# Side-chain requirements of a minibinder against SecB

The target was the gammaproteobacterial protein-export protein SecB: MAEQNKADTESATAQAAAKAATQADATQQFKIQRVYLKDVSYESPKSPSVFLGKANWQPNLSLQLNTESFKYPDDIFEVVLTVSATVKLEEEIAYLVEIKQAGLFLVKGLEPGRLGQMLGSFCPNLLFPFAREEIATLVQKGGFPQLLLDPVNFDALYAQHVEAAKQNAPAPETPQ

The starting design was a 78-residue minibinder: EEEEEAEVEVYVTSSEEEEEVEEDGGRRTRRRTSTFEYQLPGLPLSPNRTWRVSFGELTPERDEDGKVYLRARARVVQ

Computed backbone of the complex, before any changes:
């Protein structure tokens, strides 16, 4: 009992402290106000002939992840995660699917670097499972093998985007 | 086979777009795009199969022009 109670207490205390720091601190706030499907598109321009053809095609999958953030008054941000998949057979599109999954977030009191990571990594990561489910469902309803996307390491993607922007940028403008 | 490996190249396009006022008063602050290209095994198209695509561990590399991109390994499961 004491061992289990100590472990439970430590876990609950850590969770409570993190939650309190996020929600009770009026100078630092994060709230999910709404999660919504902003856009859905699916096309299979070669159906049904694509199903009547021969095996031995080598499909090519092009998968694109796009994140956008928009600032609104009163520390409100919209984050839009766009997940796009195009599958081609011999340069012809078998299907293309695109999901725009969005969330509206209240984010107060974070320093710019931490705000950037919140909007560029944490929020997209929160939205991704919704988009993944929509992609999988639509592709399967299209009569194709289900396209099931594994979790994305958005922290790694965000870090690499920041690093690549620094290394790929044109000659820096020197602040005077 | 339960798993088949496909080579994946990830192209990181990082752009910081100019701040724009959207129709509802919002302003875009950042846009980031990642593209993953997969050559999948030649299989009959069947709704009874699943292409489970993983993004793998992302490793930064440079091309011949010095541009940084990410390389990843994907798995496709049937």
């Amino acid at each position: 009992m004491a061992e289990q109670n100590k472990a439970d207490t430590e876990s609950a205390t850590a969770q409570a402290a993190a939650k309190a720091a996020t929600q009770a601190d009026a100078t630092q706030q994060f709230k999910i106000q709404r999660v919504y499907l902003k856009d859905v598109s699916y096309e299979s321009p070669k159906s049904p002939s694509v199903f009547l053809g021969k095996a031995n095609w080598q499909p090519n999958l092009s998968l694109q992840l796009n994140t956008e953030s928009f600032k609104y008054p009163d520390d409100i941000f919209e984050v839009v995660l766009t997940v796009s998949a195009t599958v081609k057979l011999e340069e012809e599109i078998a299907y293309l699917v695109e999901i725009k999954q969005a969330g509206l977030f209240l984010v107060k009191g974070l320093e710019p670097g931490r705000l950037g990571q919140m909007l560029g990594s944490f929020c997209p990561n929160l939205l991704f499972p919704f988009a993944r489910e929509e992609i999988a469902t639509l592709v399967q309803k299209g009569g194709f093998p289900q396209l099931l996307l594994d979790p994305v390491n958005f922290d790694a993607l965000y870090a690499q985007h920041v690093e690549a922007a620094k290394q790929n940028a044109p000659a820096p403008e020197t602040p005077q | 086979e339960e798993e088949e490996e496909a080579e994946v190249e990830v192209y990181v396009t990082s752009s910081e777009e100019e701040e724009e006022v959207e129709e509802d008063g919002g302003r875009r602050t950042r846009r980031r795009t990642s593209t993953f290209e997969y050559q999948l095994p030649g299989l009959p198209l069947s709704p009874n199969r699943t292409w489970r695509v993983s993004f793998g561990e992302l490793t930064p590399e440079r091309d011949e022009d010095g541009k940084v991109y990410l390389r990843a390994r994907a798995r496709v499961v049937q």

In the starting model, the binder's second strand paired with the target strand running from L61 to K71, while its third strand paired with target L148 and D150. A target helix bearing L157, Y158 and H161 flanked these pairings.

All structures and changes in binding were computed, and none was confirmed by measurement. Each variant was compared with its parent, the best design up to that point. Edited positions belong to the binder, and their contact partners to the target.

## 1. Q39T

Q39T was predicted to strengthen binding. In the second strand, glutamine had only grazed target Q58, P59 and N60, whereas threonine hydrogen-bonded to N60. Binder V53 also gained packing against target L61. Threonine favors strands and may have steadied this end of the pairing. The edit was carried forward.

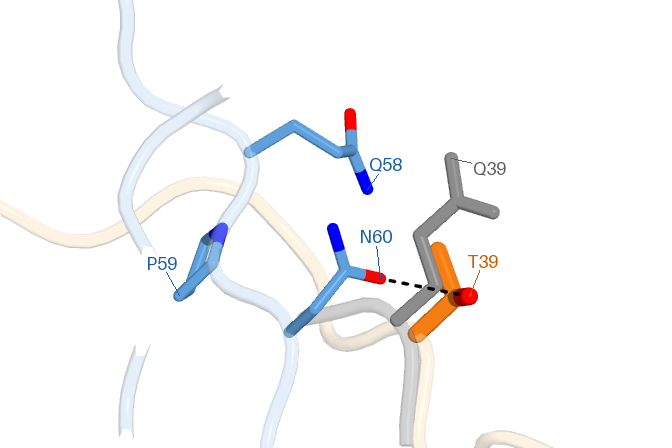
Q39T beside target Q58, P59 and N60, with the old side chain gray, the new one orange and target residues blue. The close-ups each come from a single predicted structure, whose polar contacts are dashed; the text goes by what most predictions agree on, which may be fewer bonds.

## 2. G26D

Due to G26D, the modelled interaction was undermined, and the parent was kept. Glycine, at the start of the second strand, had brushed target K71 and Y72; aspartate made no lasting contact. Binder R27 lost its backbone bond to target K71, and binder R28 its salt bridge to target E68, suggesting that glycine's flexibility had helped position them.

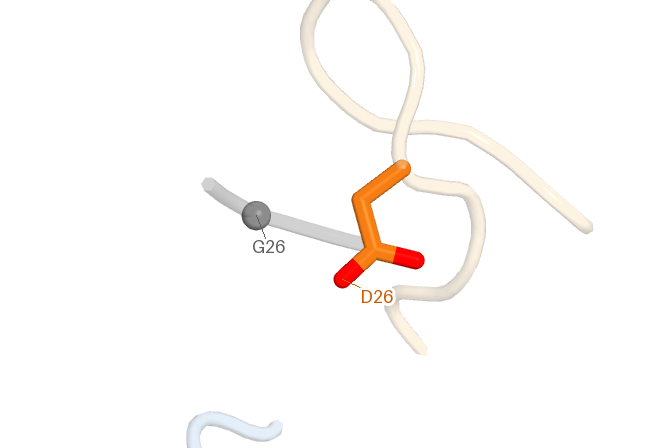
G26D, with the old binder superposed on the new pose and no target residue near enough to draw.

## 3. V53S

Predicted binding after V53S was much weaker, and the edit was discarded. In the third strand, valine had rested against target L61 while its backbone paired with L148 and D150. With serine, the binder could not be placed reliably. A small polar side chain probably left this hydrophobic patch poorly covered.

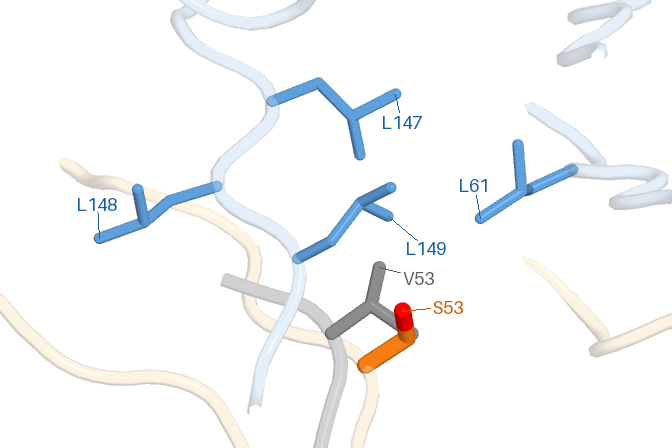
V53S with target L61, L147, L148 and L149.

## 4. E16T+F36I+P44W

As a result of E16T+F36I+P44W, computed affinity fell sharply, and the parent stood. Binder E16 and P44 had been peripheral, but F36, in the second strand, had contacted target L65 and L157. Loss of that aromatic ring was a plausible cause, although no dependable complex emerged and the edits were not separated.

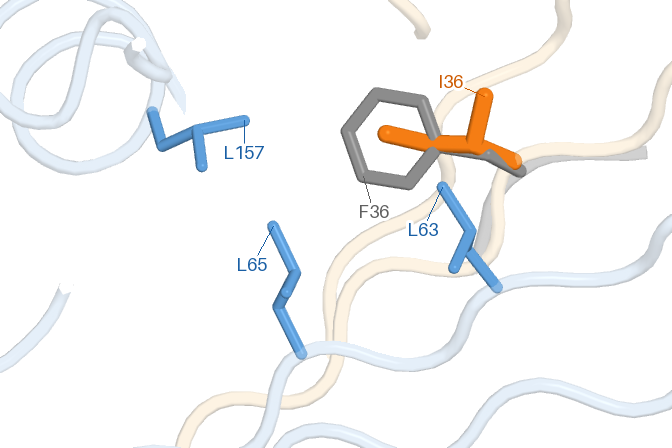
F36I with target L63, L65 and L157.

## 5. R32A+Y38W+R62V

The R32A+Y38W+R62V variant was expected to bind more weakly than the parent and was dropped. The second strand slid by two residues, so that position 32 paired with target S69 instead of T67, and position 38 with L63 instead of L61. Tryptophan reached target L63, L65 and L157, but alanine lacked arginine's packing against Y158 and H161. Position 62 lost only a marginal contact.

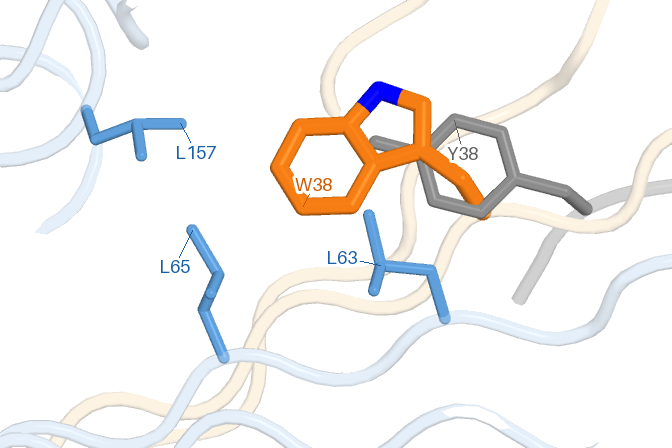
Y38W with target L63, L65 and L157, the old binder superposed on the new pose.

## 6. R30Y+F36M+R52L

R30Y+F36M+R52L probably gave a far worse binder and was rejected. Its placement was too uncertain to assign contacts. Binder R30 had paired with target S69 through its backbone. The other edits removed the ring at position 36 and the salt bridge from binder R52 to target D150, and either loss could have mattered.

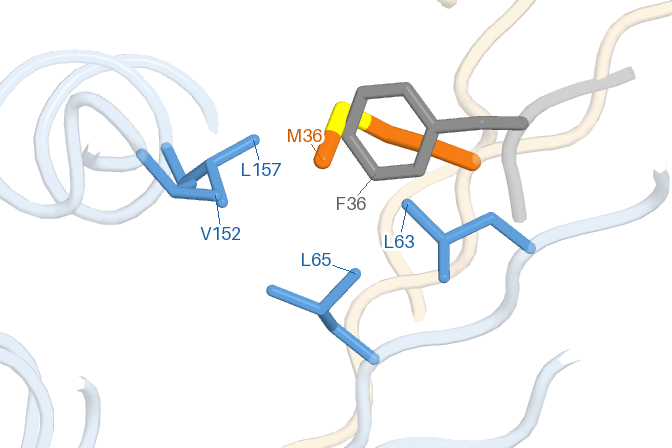
F36M with target L63, L65, V152 and L157.

## 7. R32S+Y38I+S54K

R32S+Y38I+S54K was predicted to weaken binding, leaving the parent in place. The second strand slid again. Serine barely reached target H161, and isoleucine paired with L63 without replacing tyrosine's side-chain packing. Lysine, like the serine before it, lay against D150 and formed no salt bridge. Reduced side-chain coverage may have explained the decline.

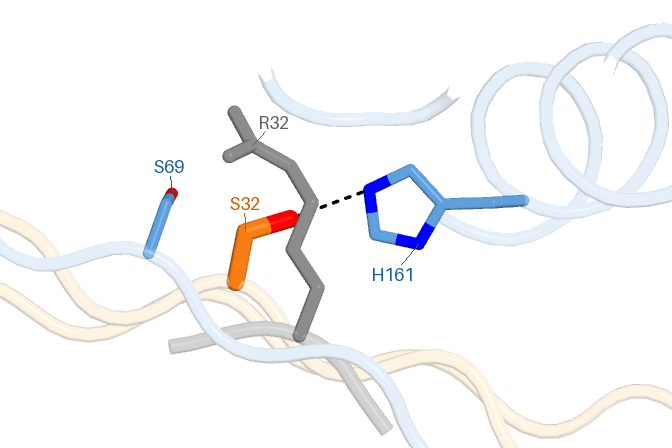
R32S with target S69 and H161, the old binder superposed on the new pose.

## 8. T29R+F36Y+T50P

Due to T29R+F36Y+T50P, the modelled interaction was reinforced, and this variant became the parent. Position 29 exchanged hydrogen bonds to target S69 for packing against F70 and a hydrogen bond to Y72. Tyrosine retained the ring contacts with L65 and L157 and added H161, its backbone now pairing with L65. Loop position 50 moved from target L148 to Q146.

The same two-residue slide had occurred in variants 5 and 7, so it could not alone explain the gain. These side chains may together have suited the new register better.

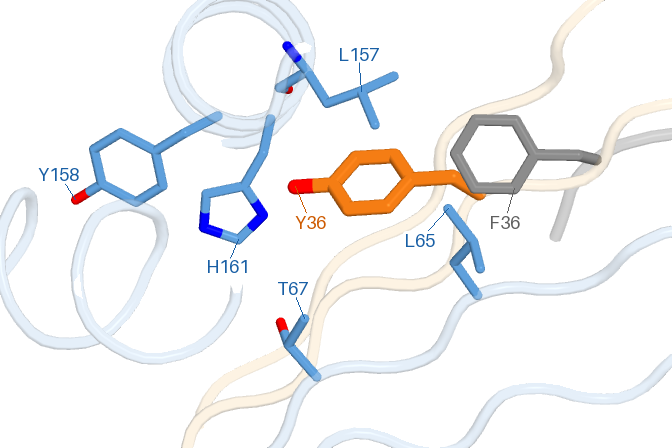
F36Y with target L65, T67, L157, Y158 and H161, the old binder superposed on the new pose.

## 9. T33S+S34I+Y38M

Predicted binding after T33S+S34I+Y38M was stronger, and all three edits were retained. Isoleucine kept the backbone bond to target T67 and added packing against Y158 and H161, plausibly because its larger nonpolar side chain could reach the helix. Position 33 traded contact with E68 for a hydrogen bond to N66, while methionine preserved tyrosine's contacts with L63. Binder T39 now hydrogen-bonded to target S62. No edit's contribution was isolated.

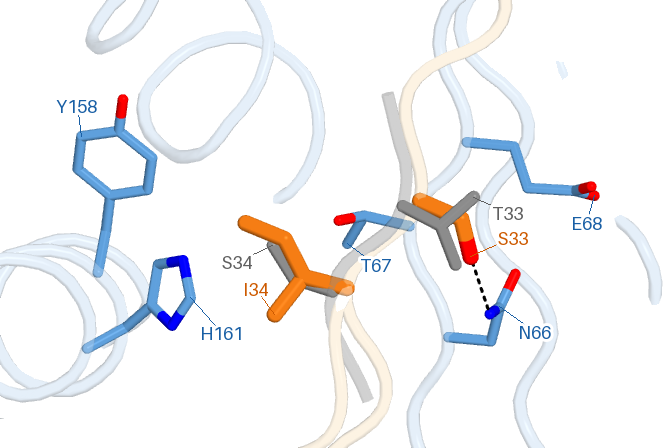
S34I and T33S with target N66, T67, E68, Y158 and H161.

## 10. T35V+S54E+L58A

With T35V+S54E+L58A, computed affinity roughly held, and the parent was kept. Valine lost threonine's hydrogen bond to target N66 but lay against Q64 and N66. Glutamate brought a like charge near D150. In a binder loop, alanine gave up packing against A156 and L157 and gained a backbone bond to Q160. These changes were either minor or offset one another.

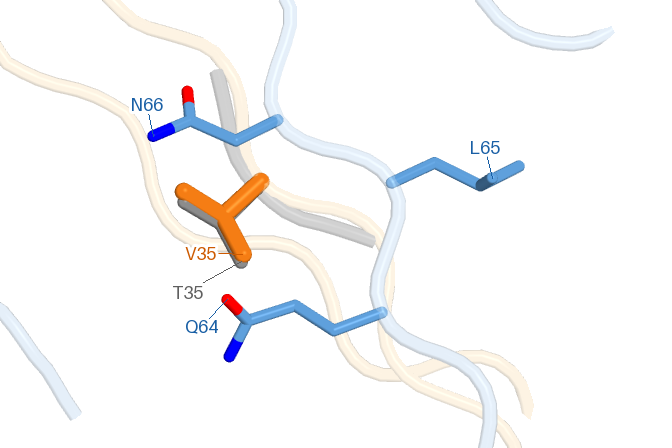
T35V with target Q64, L65 and N66.

## 11. R32Q+I34K+R49F

The R32Q+I34K+R49F variant was expected to bind more weakly than the parent and was set aside. The contacts did not explain this: position 32 still paired with target S69, position 34 still met T67, Y158 and H161, and position 49 still skimmed P145. Partly burying lysine's charge may have carried a cost.

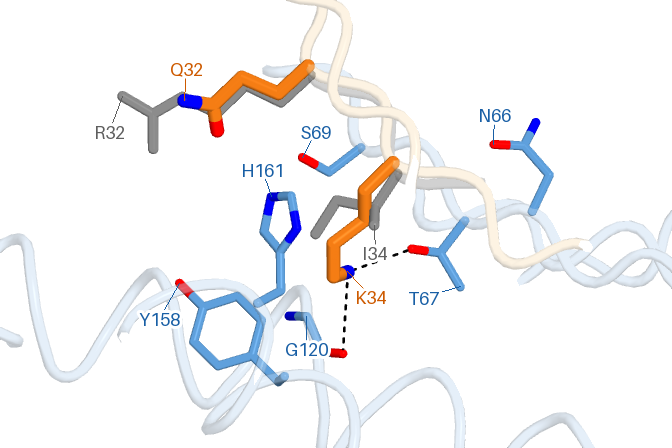
I34K and R32Q with target N66, T67, S69, G120, Y158 and H161.

## 12. L45D

L45D probably produced a much poorer binder and was not retained. This loop leucine had packed against target P59 and formed a backbone bond with W57; aspartate merely rested on W57. New backbone bonds appeared nearby, but binder W51 and V53 both lost target L61, and W51 also lost P145. The charge apparently disturbed a shared hydrophobic cluster.

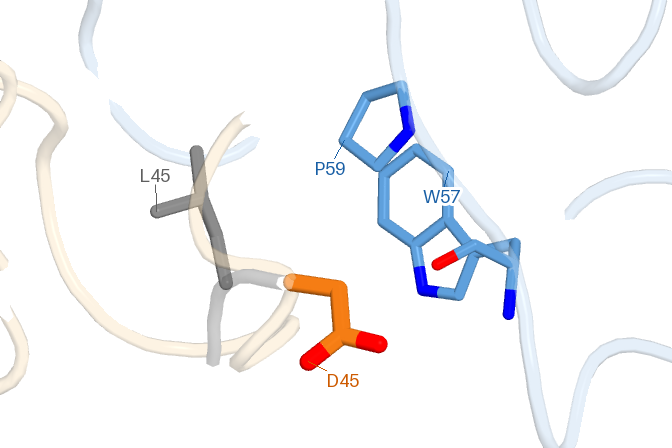
L45D with target W57 and P59.

## 13. L43M+L45F+V53F

L43M+L45F+V53F was predicted to weaken binding greatly, so the parent remained. Position 43 stayed peripheral, and position 45 lost its packing against target P59. Phenylalanine at 53 reached L63 and L149 in addition to L61, but binder F55 lost L63. The larger rings may have crowded the cluster, although neither was tested alone.

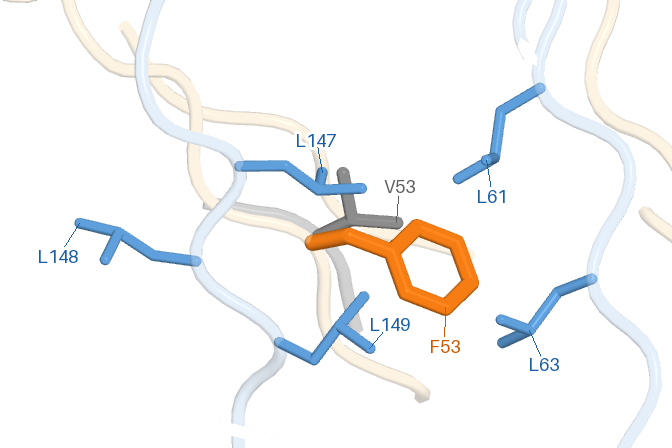
V53F with target L61, L63, L147, L148 and L149.

## 14. A6V+V53I+L58P

Due to A6V+V53I+L58P, the modelled interaction was reinforced, giving a new parent. Isoleucine preserved the backbone pairing and extended valine's packing from target L61 to L147 and L149, while binder F55 kept L63. Proline retained target A156 and L157 and added Q160. Position 6 remained outside the interface. A modest enlargement at 53 plausibly improved the fit, though proline may have contributed too.

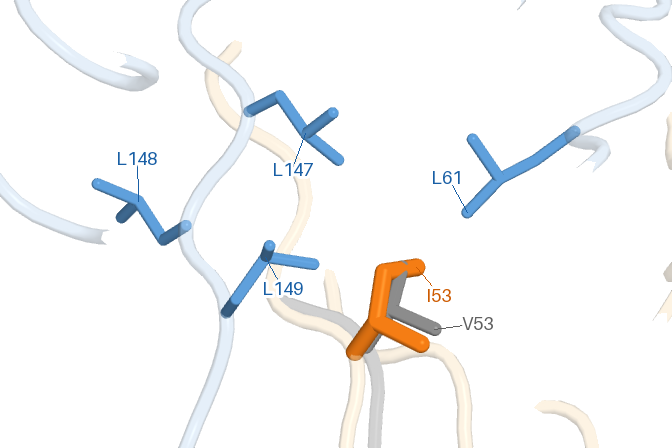
V53I with target L61, L147, L148 and L149.

## 15. R30P

Predicted binding after R30P was about the same, and the parent was kept. Proline, which has no amide hydrogen, lost the backbone bond to target K71 and only grazed S69, F70 and K71. This end of the pairing therefore appeared tolerant of change.

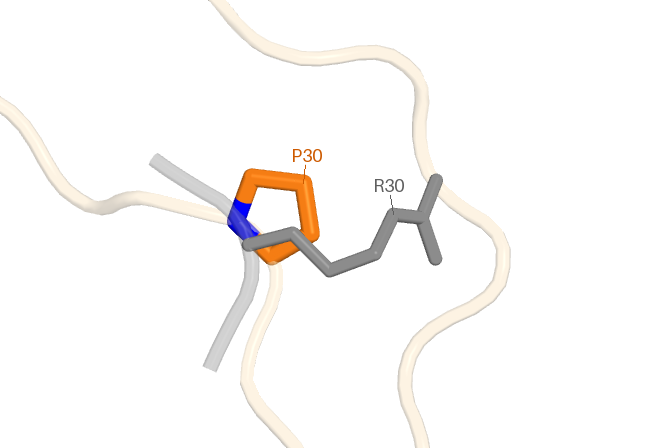
R30P, with no target residue near enough to draw.

## The resulting design

The best design overall was variant 14: EEEEEVEVEVYVTSSEEEEEVEEDGGRRRRRRSITYEMTLPGLPLSPNRPWRISFGEPTPERDEDGKVYLRARARVVQ

It carried A6V+T29R+T33S+S34I+F36Y+Y38M+Q39T+T50P+V53I+L58P. Its interface was modelled with confidence, and it was predicted to bind far better than the starting design.

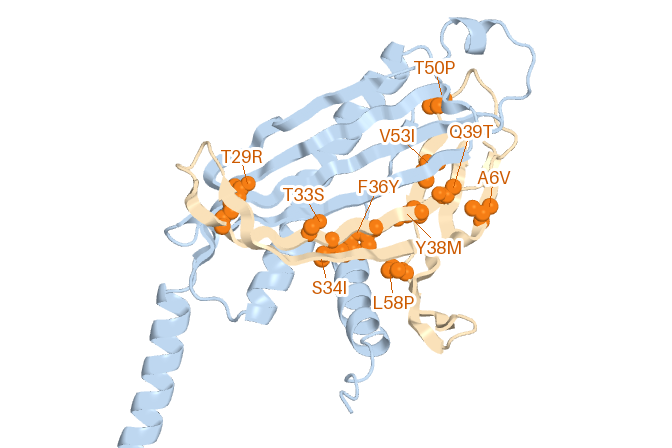
The final complex, with the target pale blue, the binder pale orange and side chains differing from the start as orange spheres.

## What the predictions favored

The predictions favored two binder strands, one paired along target L61 to S69 and the other with L148 and D150, with hydrophobic side chains between them. Single edits gave the clearest evidence, supporting threonine over glutamine at binder position 39, leucine over aspartate at 45 and valine over serine at 53.

Combined edits suggested isoleucine at 53 against target L61, L147 and L149, an aromatic ring at 36 against L65 and L157, and isoleucine at 34 against Y158 and H161. The best design also placed binder W51 against target P59 and L61, binder F55 and M38 against target L63, and binder R52 in a salt bridge with target D150.

The predictions argued against aspartate at binder positions 26 and 45 and serine at 53. Less certainly, they disfavored losing the ring at 36, lysine at 34 and phenylalanine at 45 or 53.